A tryptophan on the target's last strand is the most distinctive residue of this site, where that strand lies beside a short helical stretch and offers its backbone for pairing. The target is a nucleotide-binding universal stress protein of the UspA family from Actinomycetes, and the design was a 66-residue minibinder. All structures and outcomes here come from comparing computed models, and none was measured.

Target sequence: MATRVVVATDGSLESLEAARALPGLLDAAHVEEVLVVAVLSPTAAVPFRDEIGSAGRPSPGPDPTSPSYRQEAESAVAVVAAALEGWAARVRTQVRSGSAAAEIVEAAEEFRGDLIVLASGSKGLTKTVLLGSTALRVQHSAPCSVLVWRPTRT

Starting binder: NKFELTEEAQRALDLLREKLEEKKEVEPNEPFYYITETKNGKYRIEMKYNKKTGKLFMDVYKLPPQ

Backbone model:
Amino acid sequence: MATRVVVATDGSLESLEAARALPGLLDAAHVEEVLVVAVLSPTAAVPFRDEIGSAGRPSPGPDPTSPSYRQEAESAVAVVAAALEGWAARVRTQVRSGSAAAEIVEAAEEFRGDLIVLASGSKGLTKTVLLGSTALRVQHSAPCSVLVWRPTRT
Amino acid sequence: NKFELTEEAQRALDLLREKLEEKKEVEPNEPFYYITETKNGKYRIEMKYNKKTGKLFMDVYKLPPQ
């Protein structure tokens, strides 16, 4: 049975670390294809921030879906995809626009994904490990299994 | 489950399924987990499993070096 995996990145170092860890956590012999997804949110309070790509800080701009943020997202998915090459038979990338959780779930449905991998955002105001709002919404609505990369426990 | 786990992870999932069967679908109050060491680090993987849907939920935490 060939496995199809969706890897969501928000451009953070945590999301790249998650992708790099996958080969040690999942049996690569049966991974057919990985889809690496980033989502540009037009209503996000914070624009897409690419910590892992070659683009550096984006130019200031009021529109979180502007071409510079799309370039950042394209760079981020490319870096994550490169980290997964040689592990999966095929790796593709996709930049989507919309609500992050909704777009990730829709991508998984369209891709017929068997697993969604995503990094949780920052912890909330407590020391208990909390799912980021995106991770929680994905787990609630996902058509398949979910792996969430969490910040280091203290 | 439509994806392949490592042998270690599969053993952990099998134990979780057995525990859930013994409780007759009563959800455990504490996480079921395993620890693995890879070339990228040492990780704690907390697992939850839905018997009705077959969905697996995993939370992965990187542990400090020993």
């Amino acid at each position: 049975m060939a496995t199809r995996v969706v890897v969501a990145t928000d451009g953070s170092l945590e999301s790249l670390e998650a992708a790099r860890a996958l080969p040690g956590l999942l049996d690569a012999a049966h991974v057919e294809e990985v889809l690496v997804v980033a989502v540009l949110s037009p209503t996000a309070a914070v624009p897409f921030r690419d910590e892992i790509g070659s683009a550096g800080r984006p130019s200031p701009g009021p529109d979180p879906t502007s071409p510079s943020y799309r370039q950042e997202a394209e760079s981020a998915v490319a870096v994550v995809a490169a980290a997964l090459e040689g592990w999966a038979a095929r790796v593709r990338t996709q930049v989507r626009s919309g609500s992050a959780a909704a777009e990730i779930v829709e991508a998984a449905e369209e891709f017929r994904g068997d697993l969604i991998v995503l990094a949780s955002g920052s912890k909330g105001l407590t020391k208990t490990v909390l799912l980021g709002s995106t991770a929680l919404r994905v787990q609630h609505s996902a058509p398949c299994s979910v792996l969430v990369w969490r910040p280091t426990r203290t | 489950n439509k994806f392949e786990l490592t042998e270690e992870a599969q053993r952990a999932l099998d134990l979780l399924r057995e525990k859930l069967e013994e409780k007759k679908e009563v959800e455990p109050n504490e996480p079921f987990y395993y620890i693995t060491e890879t070339k990228n680090g040492k990780y704690r993987i907390e697992m939850k499993y839905n018997k009705k849907t077959g969905k697996l939920f995993m939370d992965v935490y990187k542990l400090p070096p020993q």

At the start, the binder's third strand paired with target Val146, Val148 and Arg150, while its N-terminal loop lay against target Thr3, Leu26 and Asp27.

### Mutant 1: Y43Q + Y61I

Given Y43Q + Y61I, the mutant was expected to fall far short of the starting design in binding. Binder Tyr43, on the second strand, had rested against target Ala21 and Trp149, and Tyr61, on the third, against target Arg150. Without the two rings, no reliable complex emerged. Either loss could have been responsible.

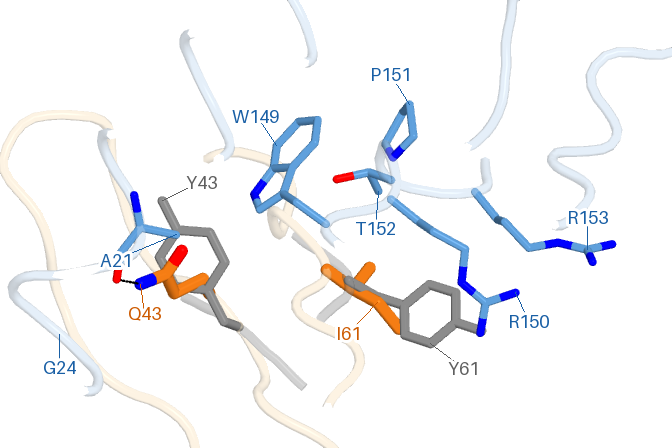
Y43Q and Y61I near target Ala21, Trp149 and Arg150, with old side chains gray, new ones orange and target residues blue. Throughout, dashed lines are the polar contacts of just the one model drawn; the text follows the consensus of the predictions, so the two can differ.

### Mutant 2: M58K

Introducing M58K was predicted to impair binding severely. Binder Met58, midway along the third strand, had made backbone hydrogen bonds with target Val146 and Val148 while its side chain covered Leu147. The lysine version could not be placed with confidence, probably because burying a charge against that leucine is costly.

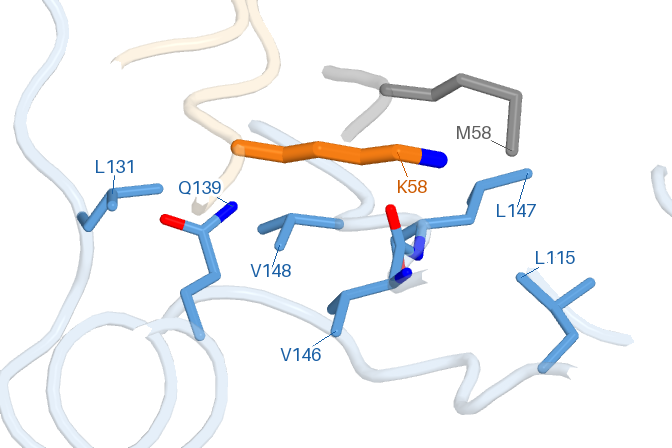
M58K laid onto the earlier pose, near target Val146, Leu147 and Val148.

### Mutant 3: K2H

Scoring placed K2H above the starting design in predicted binding, making it the best design so far. In the N-terminal loop, binder Lys2 had leaned on target Asp114, whereas histidine met target Met1. Binder Leu5 also gained contact with target Leu25, and binder Tyr34 and Thr36 with target Gly24, so the benefit may have come partly from better seating overall.

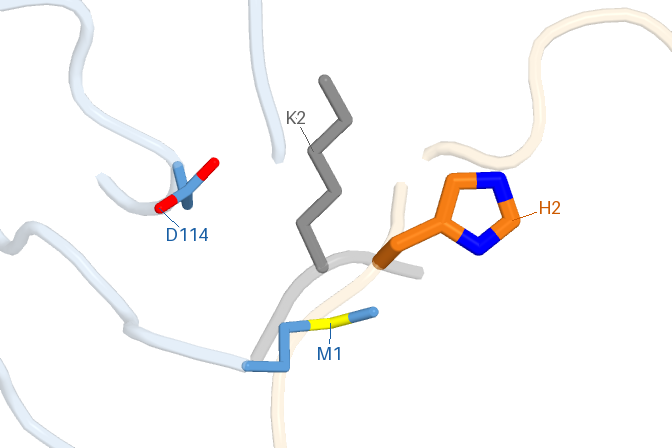
K2H with target Met1 and Asp114.

### Mutant 4: L56A

The short version for L56A: likely much worse binding than the K2H design. Alanine kept this third-strand position's backbone hydrogen bonds to target Ser145 and Val146, but binder Phe3 lost target Asp114 and Ser145, and binder Tyr34 lost its bond to target Gly24. Leucine may have supported the binder's own fold, and alanine is also a poorer strand former.

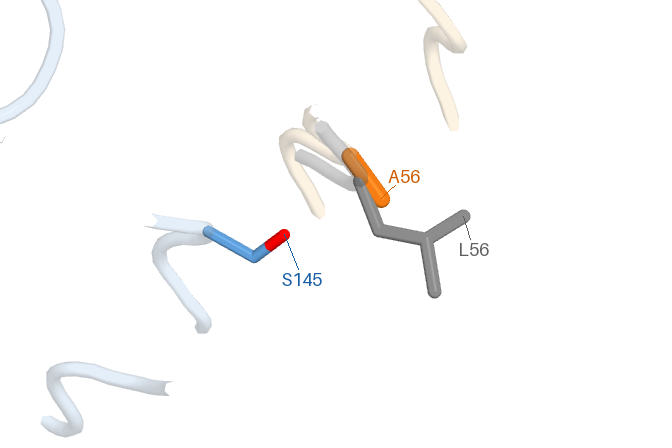
L56A beside target Ser145.

### Mutant 5: T6S

Weaker binding was computed for T6S. Binder Thr6, in the N-terminal loop, had shared a backbone hydrogen bond with target Leu25 and nestled against Leu25 and Leu26. Serine kept only the bond, suggesting that threonine's methyl group supplied useful nonpolar contact.

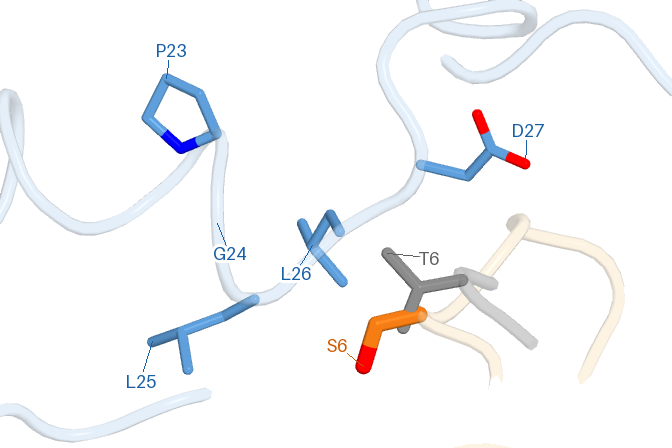
T6S near target Leu25, Leu26 and Asp27.

### Mutant 6: Y34R + I45K

With Y34R + I45K, expected binding fell far below that of the best design so far. Binder Tyr34, on the first strand, had hydrogen-bonded to the backbone of target Gly24, and Ile45, on the second, had just grazed target Gly24 and Leu25. No convincing arrangement was found afterward. The new charges may have disturbed this uncharged patch or the binder's fold, but their effects could not be separated.

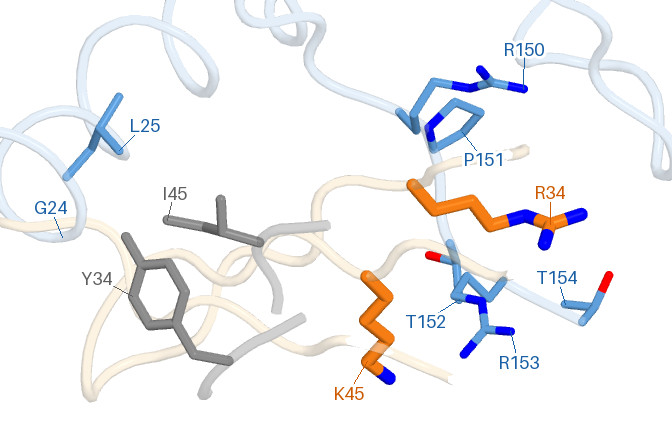
Y34R and I45K laid onto the earlier pose, with target Gly24, Leu25 and Arg150.

### Mutant 7: K62L

In this binder, K62L was predicted to impair binding. Third-strand Lys62 had formed a salt bridge with target Glu17. Leucine instead touched target Trp149 and made a backbone hydrogen bond to Thr152, while binder Leu5, Thr36 and Thr38 lost contacts along target Pro23 to Leu25. The new packing apparently did not repay the combined losses.

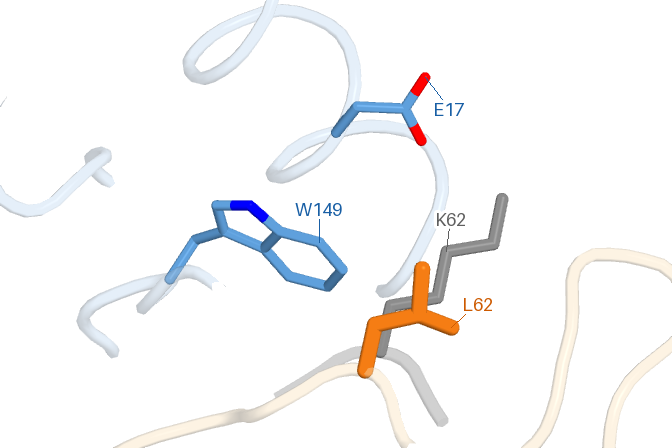
K62L with target Glu17 and Trp149.

### Mutant 8: R44Q

R44Q ranked far below the best design so far in modelled binding. Binder Arg44, on the second strand, had sat near target Arg153, so removing its charge might have relieved repulsion. Yet glutamine found no lasting partner, and binder Tyr34, Thr36 and Thr38 lost their contacts with target Pro23 and Gly24. The local contacts did not explain the drop.

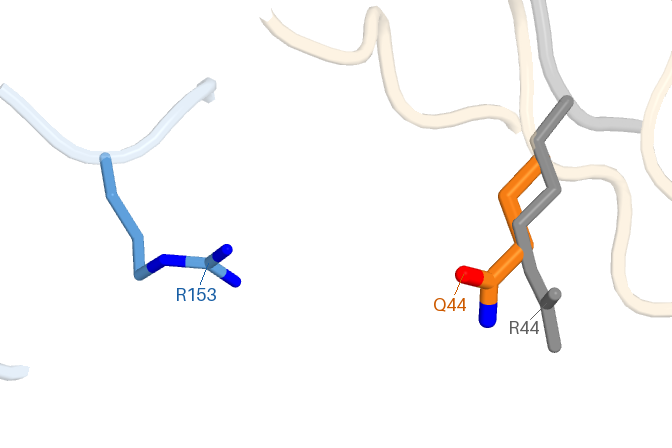
R44Q beside target Arg153.

### Mutant 9: L5T

For L5T, the prediction was much worse binding. Binder Leu5 had lain against target Leu25, but the smaller, more polar threonine made no consistent contact. The binder shifted, gaining some contacts elsewhere while its Phe3 left target Thr3, Leu26 and Asp114. The leucine probably helped hold the N-terminal loop in place.

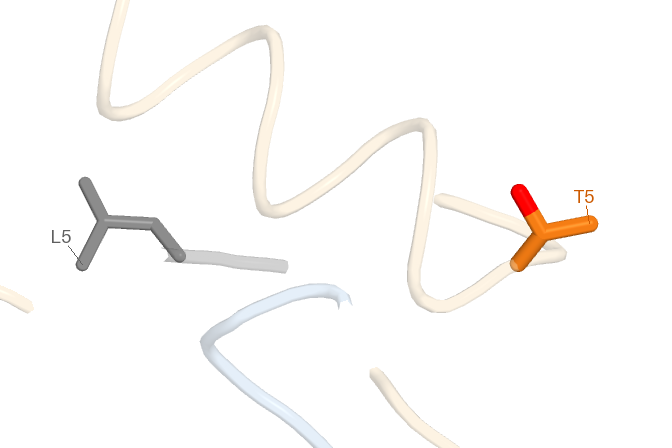
L5T with the old binder laid onto the new pose, and no target residue close enough to draw.

### Mutant 10: K55F + M58W

Computed binding was much weaker for K55F + M58W, both on the third strand. Binder Phe55 lay along target Pro143 to Ser145 but lacked lysine's hydrogen bond to the Ala142 backbone. Binder Trp58 kept methionine's contacts and added target Leu115, while binder Leu5 lost target Leu25. Crowding by the larger rings is plausible, though neither edit was tested alone.

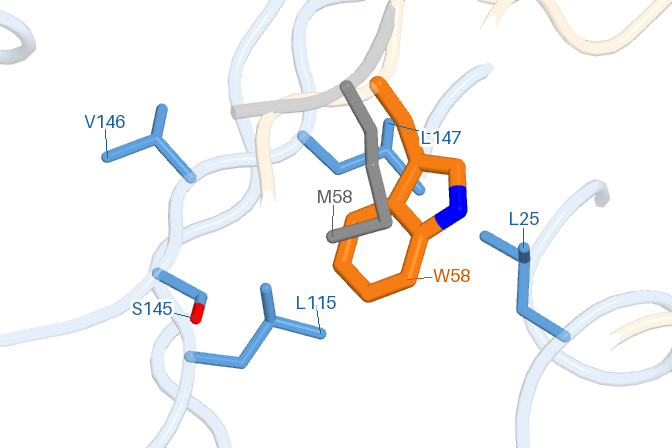
M58W among target Leu25, Leu115 and Leu147.

### Mutant 11: N40F

Given N40F, the mutant was expected to bind about as well as the best design so far, and the edit was not kept. Binder Asn40, in a loop, had touched target Arg20 and hydrogen-bonded to its backbone. Phenylalanine retained just the packing, so the bond seemed dispensable while contact remained.

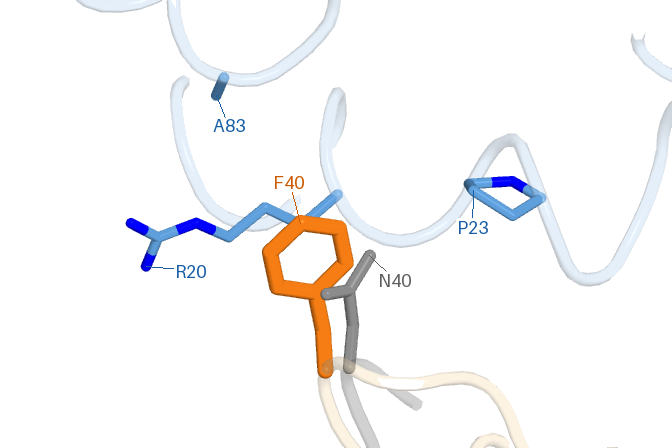
N40F near target Arg20, Pro23 and Ala83.

### Mutant 12: M47R

When introduced, M47R sharply impaired predicted binding. Binder Met47, on the second strand, had only brushed target Leu25, yet arginine left the complex without a dependable model. So light a contact hardly explains that, and the charge may instead have disrupted the binder's hydrophobic interior.

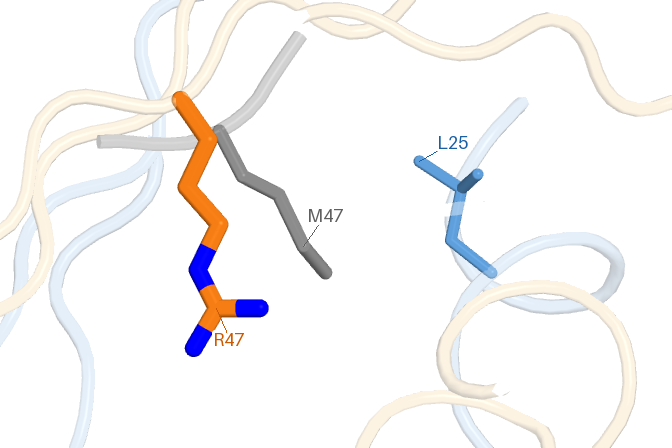
M47R beside target Leu25.

### Mutant 13: E4Y + N29K

Scoring put E4Y + N29K above the K2H design in predicted binding, and both edits were carried forward. Binder Glu4 had rested on target His30. Tyrosine kept that contact, spread over target Met1 and Ala2, and hydrogen-bonded to the Met1 backbone, with its own backbone bonding to target Thr3 and Asp27. Binder Phe3 gave up target Thr3 and Leu26. Binder loop position 29 had no stable target contact either way, so tyrosine is the likelier contributor, although it was not isolated.

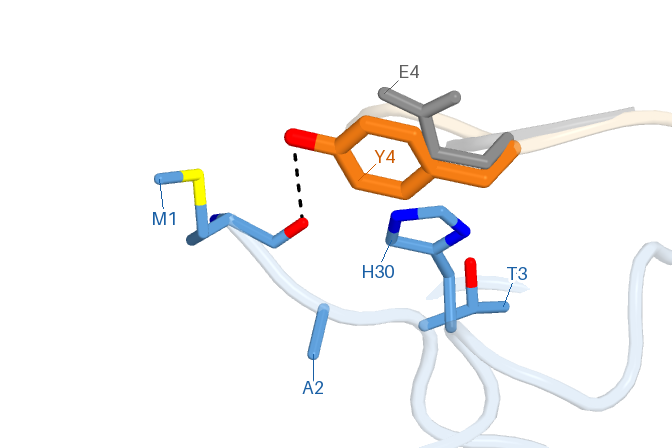
E4Y with target Met1, Ala2, Thr3 and His30.

### Mutant 14: F3L

The short version for F3L: better predicted binding, so it joined the best design so far. Binder Phe3 had contacted target Asp114, Leu115 and Ser145. Leucine kept only Asp114, while binder Lys55 gained target Pro143. The smaller side chain may have fitted better beside the new Tyr4, but the contacts alone did not account for the gain.

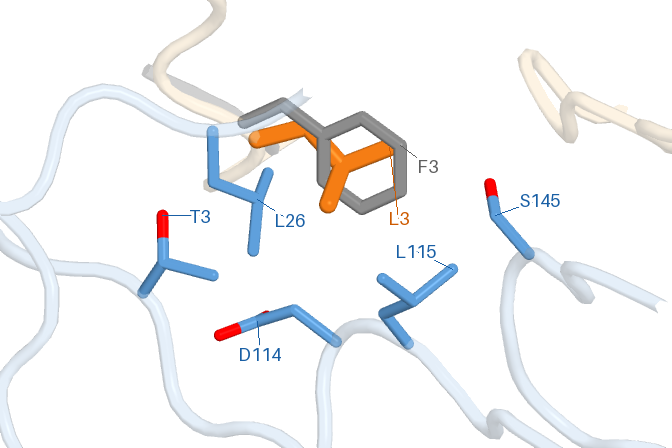
F3L near target Asp114, Leu115 and Ser145.

### Mutant 15: Y4F

Essentially unaltered binding was computed for Y4F, and tyrosine stayed. Phenylalanine preserved the packing against target Met1, Ala2 and His30 and the backbone bonds to Thr3 and Asp27. The hydroxyl group therefore appeared to add little.

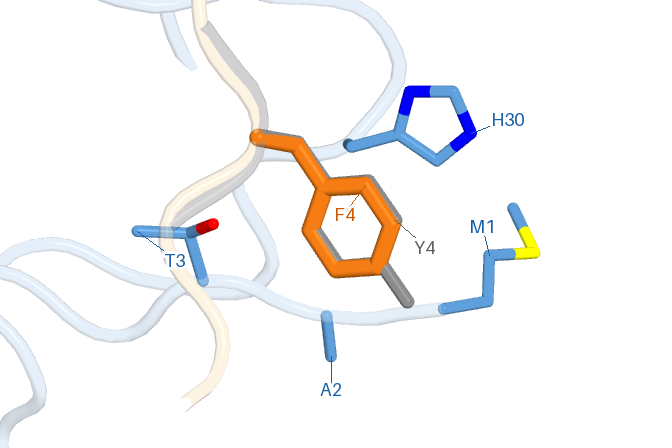
Y4F with target Met1, Ala2, Thr3 and His30.

### Mutant 16: L56H + D59K

With L56H + D59K, the mutant was expected to bind far more weakly than the best design so far. Binder His56 kept the strand's backbone bonds. At binder position 59, lysine still touched target Arg150 but replaced aspartate's salt bridge with a like charge. That reversal is a reasonable suspect, but so is losing Leu56, given the L56A result.

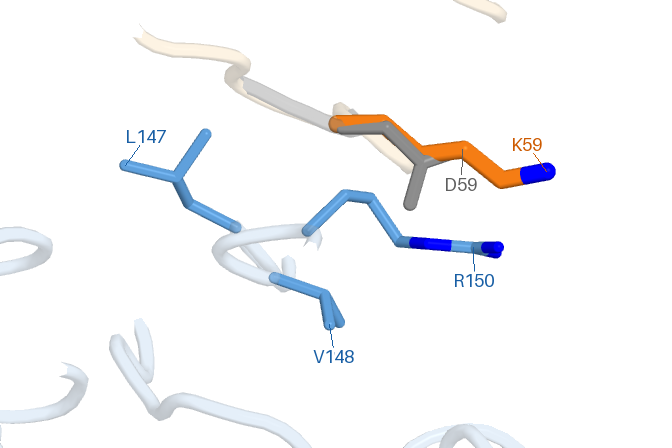
D59K near target Leu147, Val148 and Arg150.

### Mutant 17: N40D

Introducing N40D was predicted to impair binding greatly. An acid might seem suited to target Arg20, but aspartate lost both the packing and the backbone hydrogen bond there. Binder Tyr4 and Leu5 also lost contacts, despite gains elsewhere. Since phenylalanine had been tolerated without that bond, the likelier problem was a charged, strongly hydrated group abandoning the contact altogether.

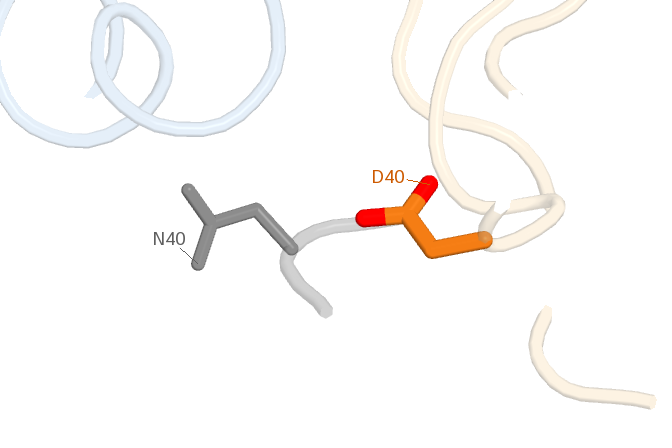
N40D with the old binder laid onto the new pose, and no target residue within drawing range.

### Mutant 18: I45L + L56H

I45L + L56H landed far below the best design so far in modelled binding. Binder Ile45 had skimmed target Gly24 and Leu25, and binder Leu56 had paired with target Val146. No trustworthy placement remained. Every mutant replacing Leu56 fared badly, which points toward the histidine without clearing I45L.

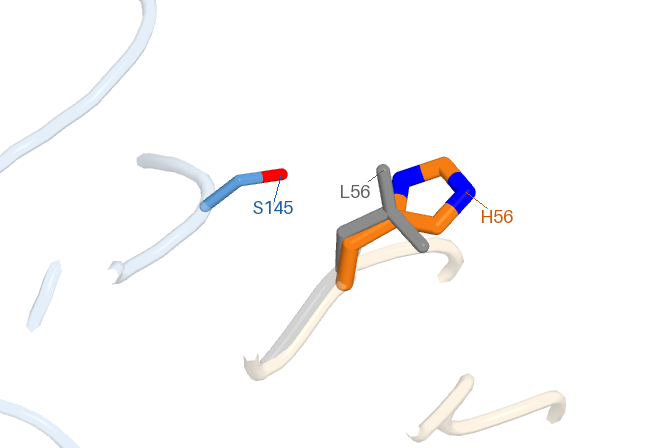
L56H beside target Ser145.

### Mutant 19: K55E + K62E

For K55E + K62E, the prediction was little change in binding, and neither edit was kept. Binder Glu55 retained target Cys144 but lost Ala142 and Pro143, and binder Glu62 faced target Glu17 with a like charge where the salt bridge had been. The contacts did not explain this tolerance, which argues against blaming the K62L result on the lost salt bridge alone.

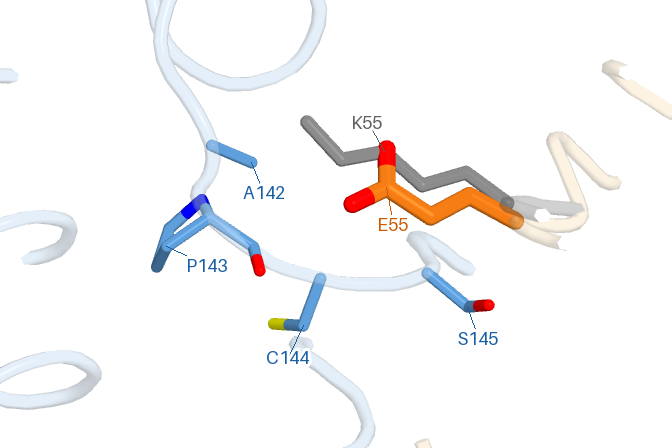
K55E near target Ala142, Pro143 and Cys144.

### The final design and what the target wants

The best design overall was mutant 14, carrying K2H + F3L + E4Y + N29K. It was predicted to bind far better than the start, with a confidently modelled interface.

Final binder: NHLYLTEEAQRALDLLREKLEEKKEVEPKEPFYYITETKNGKYRIEMKYNKKTGKLFMDVYKLPPQ

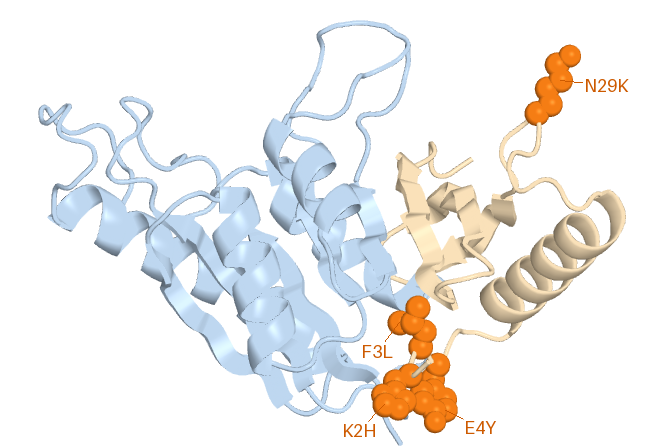
The final complex, with the target pale blue, the binder pale orange and the side chains that differ from the start as orange spheres.

The predictions favor a binder strand whose Leu56, Met58 and Val60 pair with the backbone of target Val146 to Arg150. They support leucine at binder position 56 and methionine at 58, over target Leu25 and Leu147. Binder Tyr43 against target Trp149, and binder Asp59 and Tyr61 against target Arg150, look worth keeping, though they were changed only in paired edits.

In the binder's N-terminal loop, the predictions favor histidine at 2, leucine at 3, an aromatic ring at 4, and Leu5 and Thr6 against target Leu25. Binder position 40 accepted asparagine or phenylalanine, and 55 and 62 accepted glutamate together. The models argue against aspartate at 40, glutamine at 44, leucine at 62, smaller side chains at 5, 6 or 56, and above all new charges facing the hydrophobic patch around target Leu25 and Leu147.